# A nanobody against the helical face of KaiB

A methionine projects from a helix of KaiB, a circadian clock protein, here from a Chitinophagaceae bacterium. A leucine lies one turn away, and the nanobody covers both.

Target sequence: MKKKDSDSSSSPVPPPGSARLVLKLYITGSSLNSMRSISNLREICEEHFPGRYSLQVIDVYQQPEVASKEQIVALPLLIKKSPGAERRLIGDMSDRAKVLHVLST

Starting nanobody: QVKLEESGGGLVQAGGSLRLSCAASGRTFSIGIMGWFRQTPGKERELVAAIRWGDGITHYADSVKGRFTISRDNAKSTVYLQMNSLKPEDTAVYYCAALLRLSNNDYWGPGTQVTVSS

Modelled complex:
Amino acid sequence: MKKKDSDSSSSPVPPPGSARLVLKLYITGSSLNSMRSISNLREICEEHFPGRYSLQVIDVYQQPEVASKEQIVALPLLIKKSPGAERRLIGDMSDRAKVLHVLST
Amino acid sequence: QVKLEESGGGLVQAGGSLRLSCAASGRTFSIGIMGWFRQTPGKERELVAAIRWGDGITHYADSVKGRFTISRDNAKSTVYLQMNSLKPEDTAVYYCAALLRLSNNDYWGPGTQVTVSS
């Protein structure tokens, strides 16, 4: 669920060194499969890591130079940048167990 | 089968607002995700916004965040795109699209023109 409440909000900035996930999802905006991958990933993150992740969605047709630095060979592509070692997963994020494994390691 | 029909497009001055509607008919219980795409001649189609049918989780392209809002009305099987603070670069044909929950079948509306004059 998207958090839109501001009634009781306080310091929204996460402290340094927290286990906040930093995620990038590379898509092509011309494909409906991209819509599926975004939806699946956000569902998993909101269920298991509410308020503890950041997700940047990058449309490779709209930002090709940003995407070229990642040596992308297939889309959609999830990259977990941190914490820990960088992990990658290609596909539409429909395999929840596999996505959770990538996000948790 | 799902059929999609867009409405609400038109001509608007920069800074103005429009609300697009997309009514779904047919086997609407099968829909998993709906969204809006846009395209200008000679450019690749861009995903603008998407909403998950069941729980309402949304996504927005960076270019429209804070200005556009996607929403749904379950009783009418309809999604909306509220477009505020419109800019000339928002001029495009806007397409509604739907993905089914359990298949790779996709459905597109015929599109509606949005023109933002300066």

Structures and outcomes alike express a prediction model's view of the interface, and none comes from a laboratory. Numbering runs sequentially along each chain rather than following an antibody scheme. Each variant changes the nanobody and is compared with the incumbent, the best design so far.

## The three loops along the helix

Binder G35 grazes target M35, while binder L99 rests on target L32, M35 and R36. With G to F at position 35 and L to Y at position 99, is the binder predicted to become less sticky? Yes, far less, and the model cannot place it reliably. Two added rings may overcrowd the methionine, though neither is tested alone here.

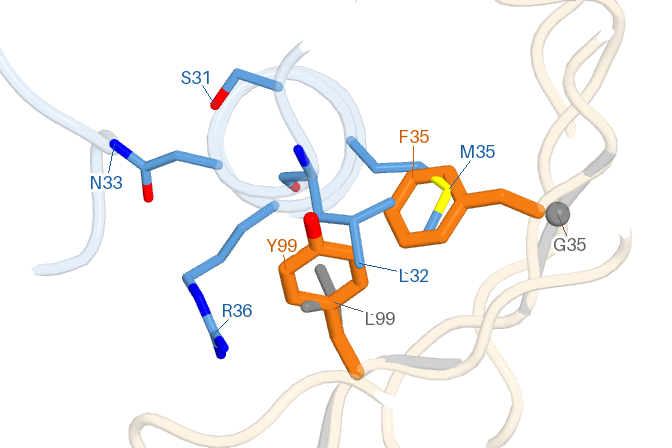
G to F at 35 and L to Y at 99, overlaid on the earlier pose, with old side chains gray, new ones orange and target L32, M35 and R36 blue. Dashes in these pictures mark polar contacts in a single prediction; the discussion ignores those that don't recur across predictions.

Binder I57 leans on target R42, and binder Y107 brushes target L32. Is the target expected to be bound less tightly after I to T at position 57 and Y to N at position 107? Yes, much less, with no dependable arrangement. Both changes remove nonpolar surface, but their effects cannot be separated.

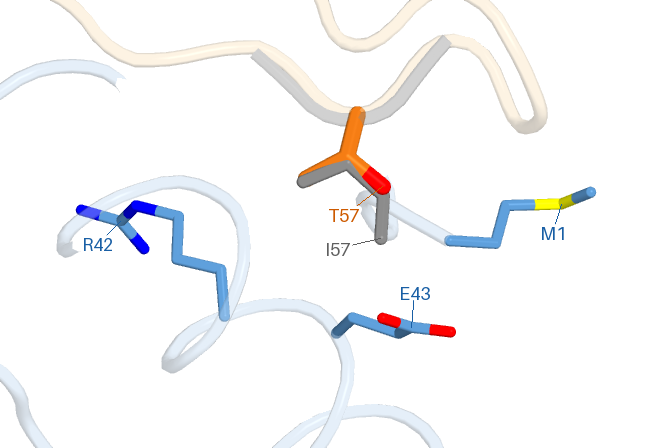
I to T at 57, overlaid on the earlier pose near target R42 and E43.

Beside I57, binder T58 skims target R42, while binder A98 skims target L32. Do I to Y at position 57, T to N at position 58 and A to L at position 98 bring a predicted gain, loss or no change? A large loss, leaving the docking uncertain. Added bulk could be responsible, but no single change can be blamed.

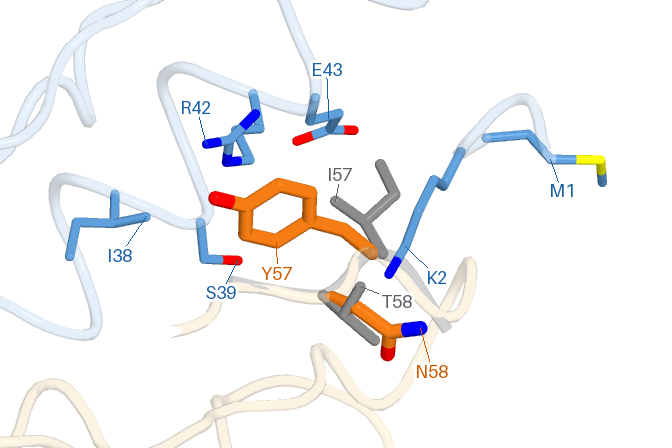
I to Y at 57 and T to N at 58, overlaid on the earlier pose near target I38, R42 and E43.

Binder T58 lies at the edge of target R42, binder H59 covers target I38 and V57, and binder A97 meets target L32. Do T to D at position 58, H to K at position 59 and A to I at position 97 make a stronger or weaker predicted binder? A much weaker one, without a settled position. Lysine may suit the nonpolar patch poorly, or isoleucine may crowd the target leucine.

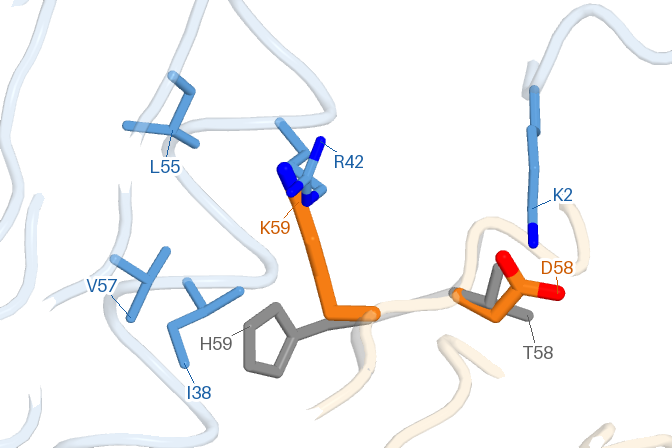
H to K at 59 and T to D at 58, overlaid on the earlier pose near target I38, R42 and V57.

Binder I33 contacts target M35 and S39, while binder L100 and N104 just reach target R36. Does predicted affinity improve with I to V at position 33, L to G at position 100 and N to S at position 104? No, it drops steeply, and the complex becomes doubtful. The lost contacts look too modest to explain this, although glycine might loosen CDR3.

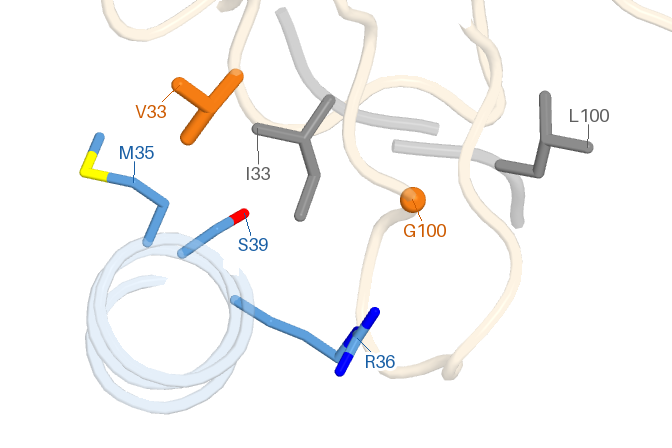
I to V at 33 and L to G at 100, with target M35, R36 and S39.

## Where CDR3 meets the nonpolar patch

Binder L99 spans target L32, M35 and R36. Does L to F at position 99, alone, make the binder less sticky in the model? Yes, far less, and no trustworthy fit emerges. Phenylalanine is also hydrophobic, so its broad, rigid ring is the likely difficulty.

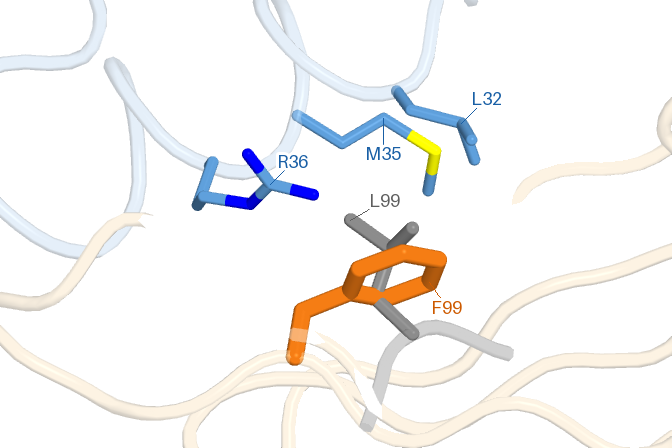
L to F at 99, with target L32, M35 and R36.

Binder F29 and L102, unlike L99 on that patch, have no lasting target contact. Is binding predicted to be less tight after F to D at position 29, L to F at position 99 and L to G at position 102? Yes, much less, again with uncertain placement. The phenylalanine at 99 suffices for such a loss, so little is learned about its companions.

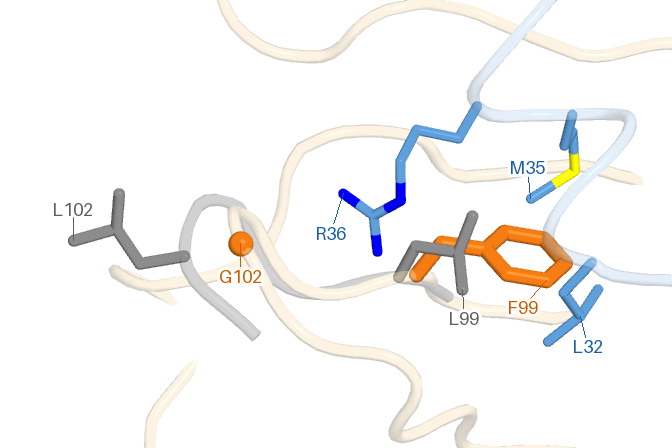
L to F at 99 and L to G at 102, overlaid on the earlier pose near target L32, M35 and R36.

Is a gain, loss or no change predicted from L to N at position 99, where leucine touches target L32, M35 and R36? A large loss, with no convincing complex. Asparagine is close to leucine in size, but its amide probably pays for leaving water without finding hydrogen-bond partners.

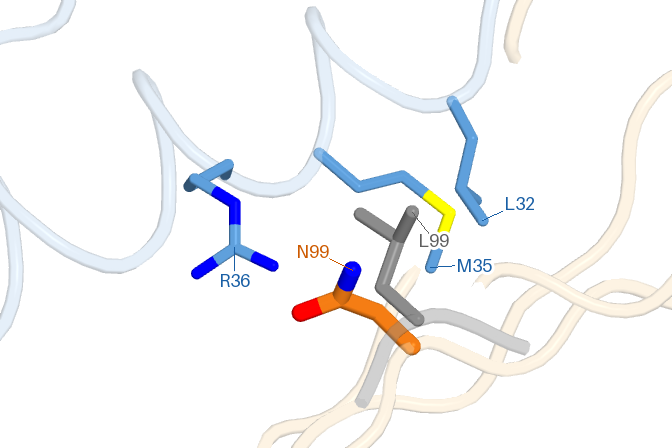
L to N at 99, with target L32, M35 and R36.

## CDR2 and the target glutamate

Binder R52 forms a salt bridge with target E43. Does R to V at position 52 give a stronger or weaker predicted binder? A far weaker one, which the model cannot dock with assurance. Valine has neither arginine's charge nor its reach, suggesting that the bridge anchors this side of the interface.

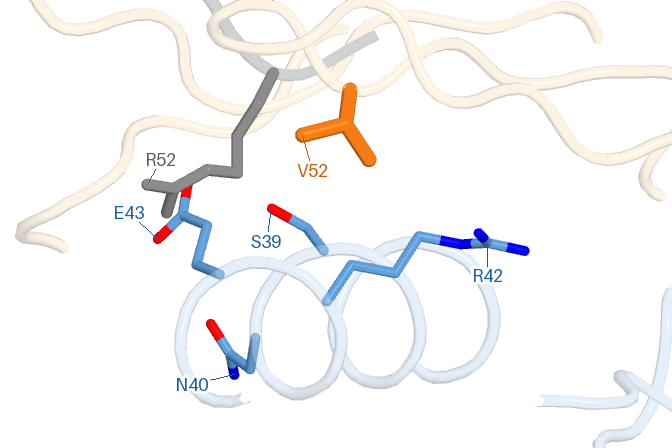
R to V at 52, with target S39, R42 and E43.

Binder A50 sits against target M35. Does A to Q at position 50 improve the computed affinity? No, it falls sharply, and the binding geometry is unresolved. A long polar side chain probably intrudes on space the methionine needs.

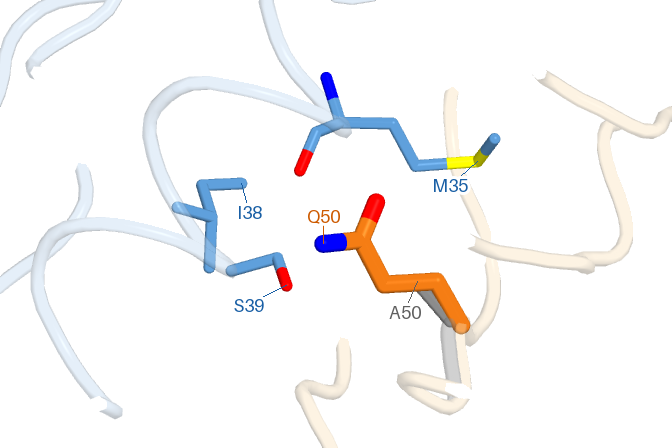
A to Q at 50, overlaid on the earlier pose near target M35, I38 and S39.

With A50 against target M35 and R52 paired with target E43, do A to I at position 50 and R to Y at position 52 leave the binder less sticky in the prediction? Yes, much less, and its orientation is unclear. Crowding, loss of the charge pair or both could account for it.

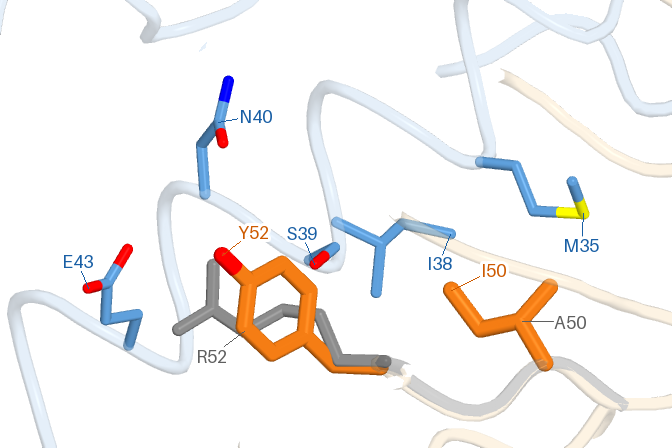
A to I at 50 and R to Y at 52, overlaid on the earlier pose near target M35, S39 and E43.

## Around the central methionine

Binder I33 touches target M35 and S39, binder L102 has no regular contact, and binder N104 grazes target R36. Is the target expected to be held less tightly after I to V at position 33, L to G at position 102 and N to S at position 104? No, more tightly, and this variant becomes the incumbent.

V33 keeps target M35 but releases S39, which now hydrogen-bonds to binder R52. G102 stays clear of the target, S104 still grazes R36, and binder S103 loses its backbone hydrogen bond to that arginine. The smaller valine may make room for R52. The earlier variant sharing V33 and S104 differs only in putting glycine at 100 instead of 102, so where that glycine goes appears to matter.

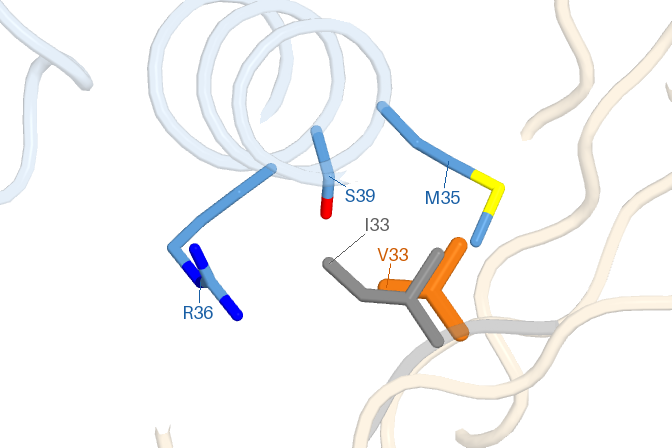
I to V at 33, with target M35, R36 and S39.

Binder L99 still lies across target L32, M35 and R36. Does L to I at position 99 bring a modelled gain, loss or no change? Essentially no change, so the incumbent stays. Isoleucine touches the same residues, presumably because its size and nonpolar character match leucine's.

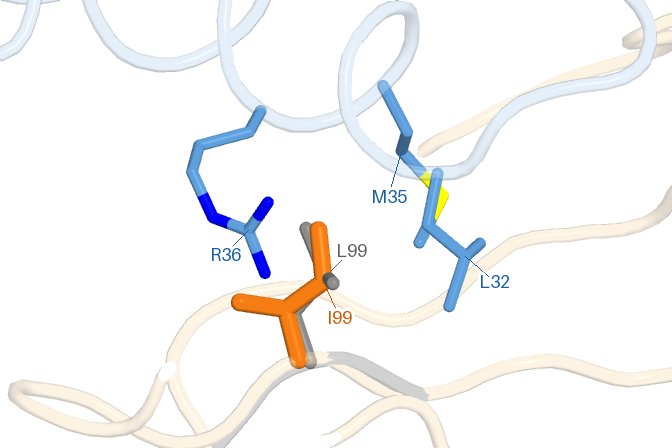
L to I at 99, with target L32, M35 and R36.

Binder R52 now engages target S39 and E43, while L99 keeps its patch. Do R to L at position 52 and L to A at position 99 yield a stronger or weaker predicted binder? A much weaker one. L52 touches target S39 but loses the hydrogen bond and salt bridge, and A99 gives up target L32 and only skims M35 and R36. Binder V33 reaches target S39 and binder S103 regains its bond to R36, but these apparently cannot offset the missing charge and packing.

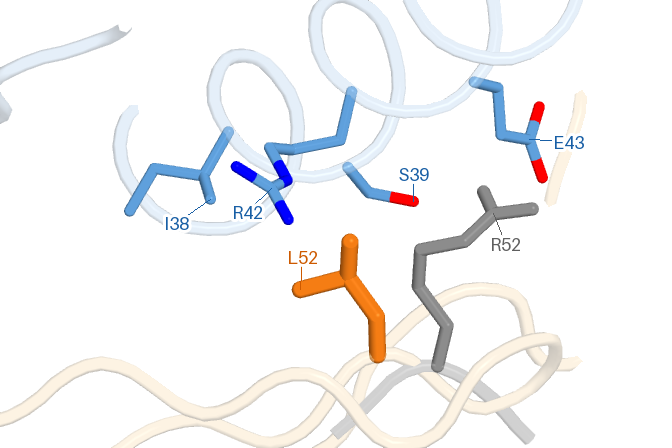
R to L at 52, with target S39, R42 and E43.

## The loop edges and the target arginines

Binder S103 lightly touches target R36, and binder N105 has no consistent contact. Is affinity predicted to improve with S to D at position 103 and N to L at position 105? No, it plunges, and the model finds no reliable placement. The sparse contacts offer no explanation.

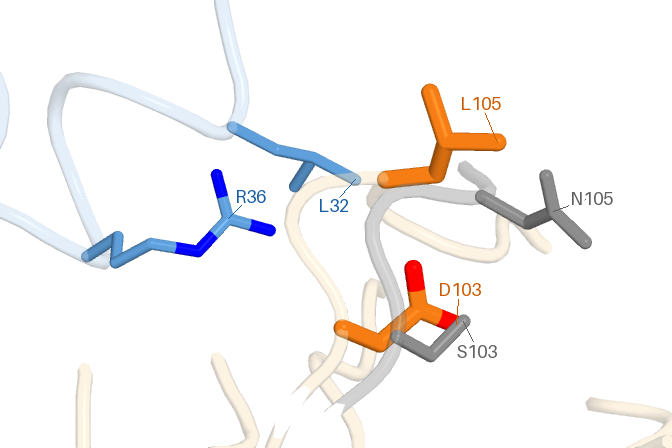
S to D at 103 and N to L at 105, overlaid on the earlier pose near target L32 and R36.

Binder G35 brushes target M35, and binder A50 presses against it. With G to T at position 35 and A to L at position 50, is the binder expected to be less sticky? Yes, far less, with the complex left in doubt. Like the earlier enlargements at these positions, these may fill the hollow that receives the methionine.

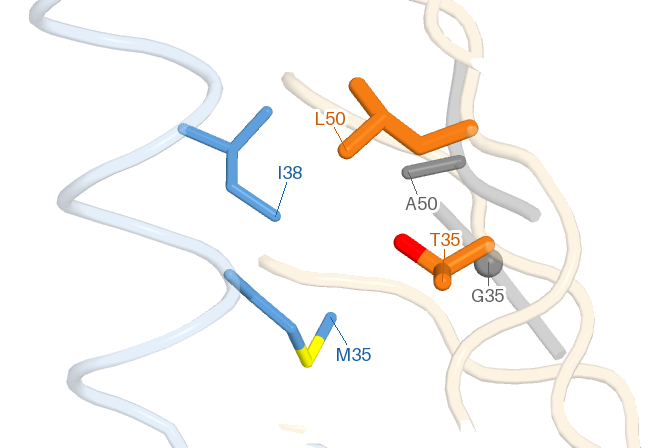
G to T at 35 and A to L at 50, with target M35 and I38.

Binder I57 lies along target R42 and E46, and binder D106 meets target L32. Is the modelled grip less tight after I to V at position 57 and D to L at position 106? Yes, much less, and no firm docking results. Leucine might seem a natural partner for target L32, but the aspartate could have a polar role near target R36. Neither change is isolated.

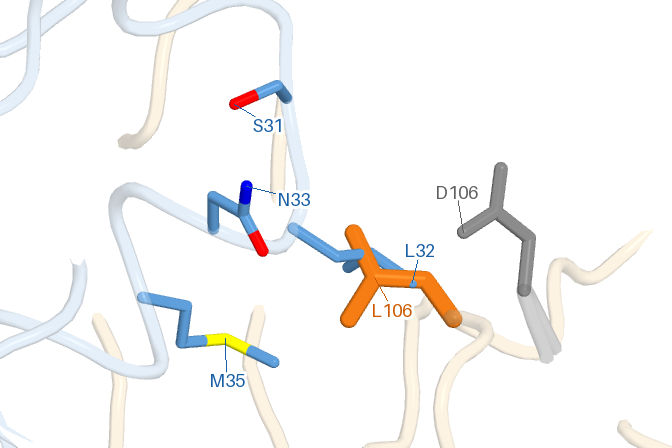
D to L at 106, overlaid on the earlier pose near target S31, L32 and N33.

Binder S103 only grazes target R36. Is a gain, loss or no change predicted from S to D at position 103 alone? A gain, making this the incumbent. D103 has no persistent target contact, and binder L47 loses its backbone hydrogen bond with target G29, so contacts do not explain the result. Longer-range attraction to the arginine is possible. The comparison does implicate leucine at 105 in the earlier paired loss.

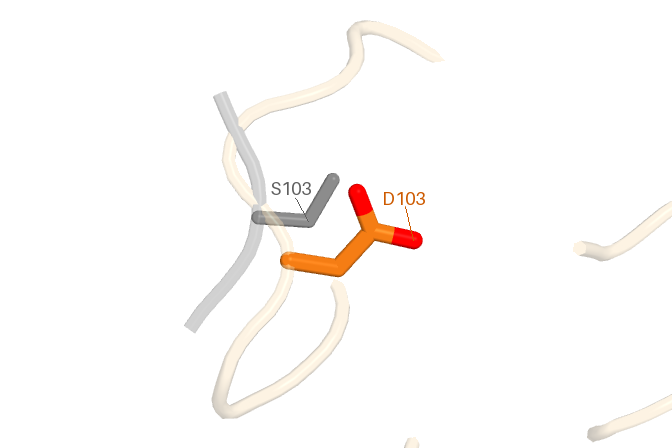
S to D at 103, with no target residue close enough to be drawn.

Binder I57 contacts target R42 and E46, and binder L99 covers target L32, M35 and R36. Do I to S at position 57 and L to T at position 99 make a stronger or weaker predicted binder? A stronger one, and both changes are kept.

S57 leaves the target, while T99 retains L32 and R36 but releases M35. The backbones of binder S104 and N105 now hydrogen-bond to target R36, and binder D106 bonds to the backbone of target L32. Threonine is compact and, unlike asparagine, offers a methyl group for packing. It may let CDR3 settle closer, though the credit cannot be divided between the changes.

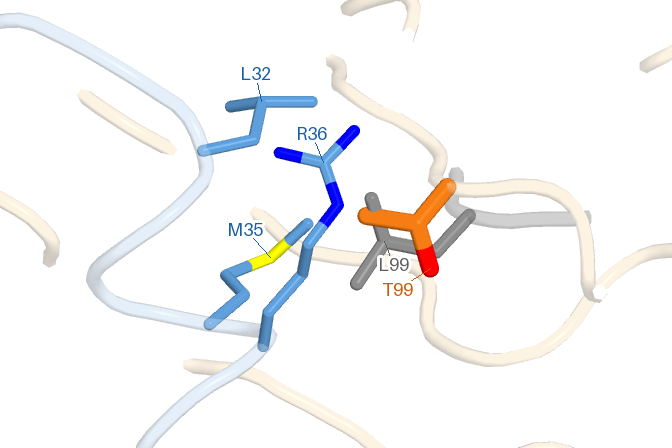
L to T at 99, with target L32, M35 and R36.

## What this face of KaiB asks of a binder

That variant is the best overall, with a confidently modelled interface and a prediction far better than the start's. It carries V33, S57, T99, G102, D103 and S104.

Final nanobody: QVKLEESGGGLVQAGGSLRLSCAASGRTFSIGVMGWFRQTPGKERELVAAIRWGDGSTHYADSVKGRFTISRDNAKSTVYLQMNSLKPEDTAVYYCAATLRGDSNDYWGPGTQVTVSS

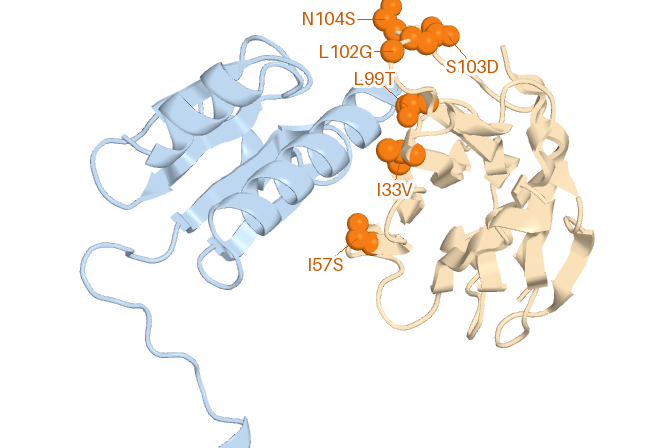
The final complex, with the target pale blue, the binder pale orange and side chains that differ from the start as orange spheres.

The predictions favor a roomy nonpolar cradle for target M35, built from binder V33, F37, L47 and A50, with position 35 left as glycine. Target L32 is enclosed by binder F37, A97, T99, D106 and W108. Position 99 accepts leucine, isoleucine or, alongside S57, threonine.

Around this core, the predictions favor arginine at binder position 52 for target E43. Target R36 takes CDR3 backbone hydrogen bonds and a salt bridge from binder D106. Binder H59 covers target I38 and V57, while framework E44 and E46 meet target Y61 and Q62, though these binder residues are not tested individually.

The predictions argue against aromatic rings or asparagine at 99, a larger residue at 50, and removal of the arginine at 52. With less certainty, since the evidence comes from combined changes, they also discourage bulk at 35, glycine at 100 and leucine at 105 or 106.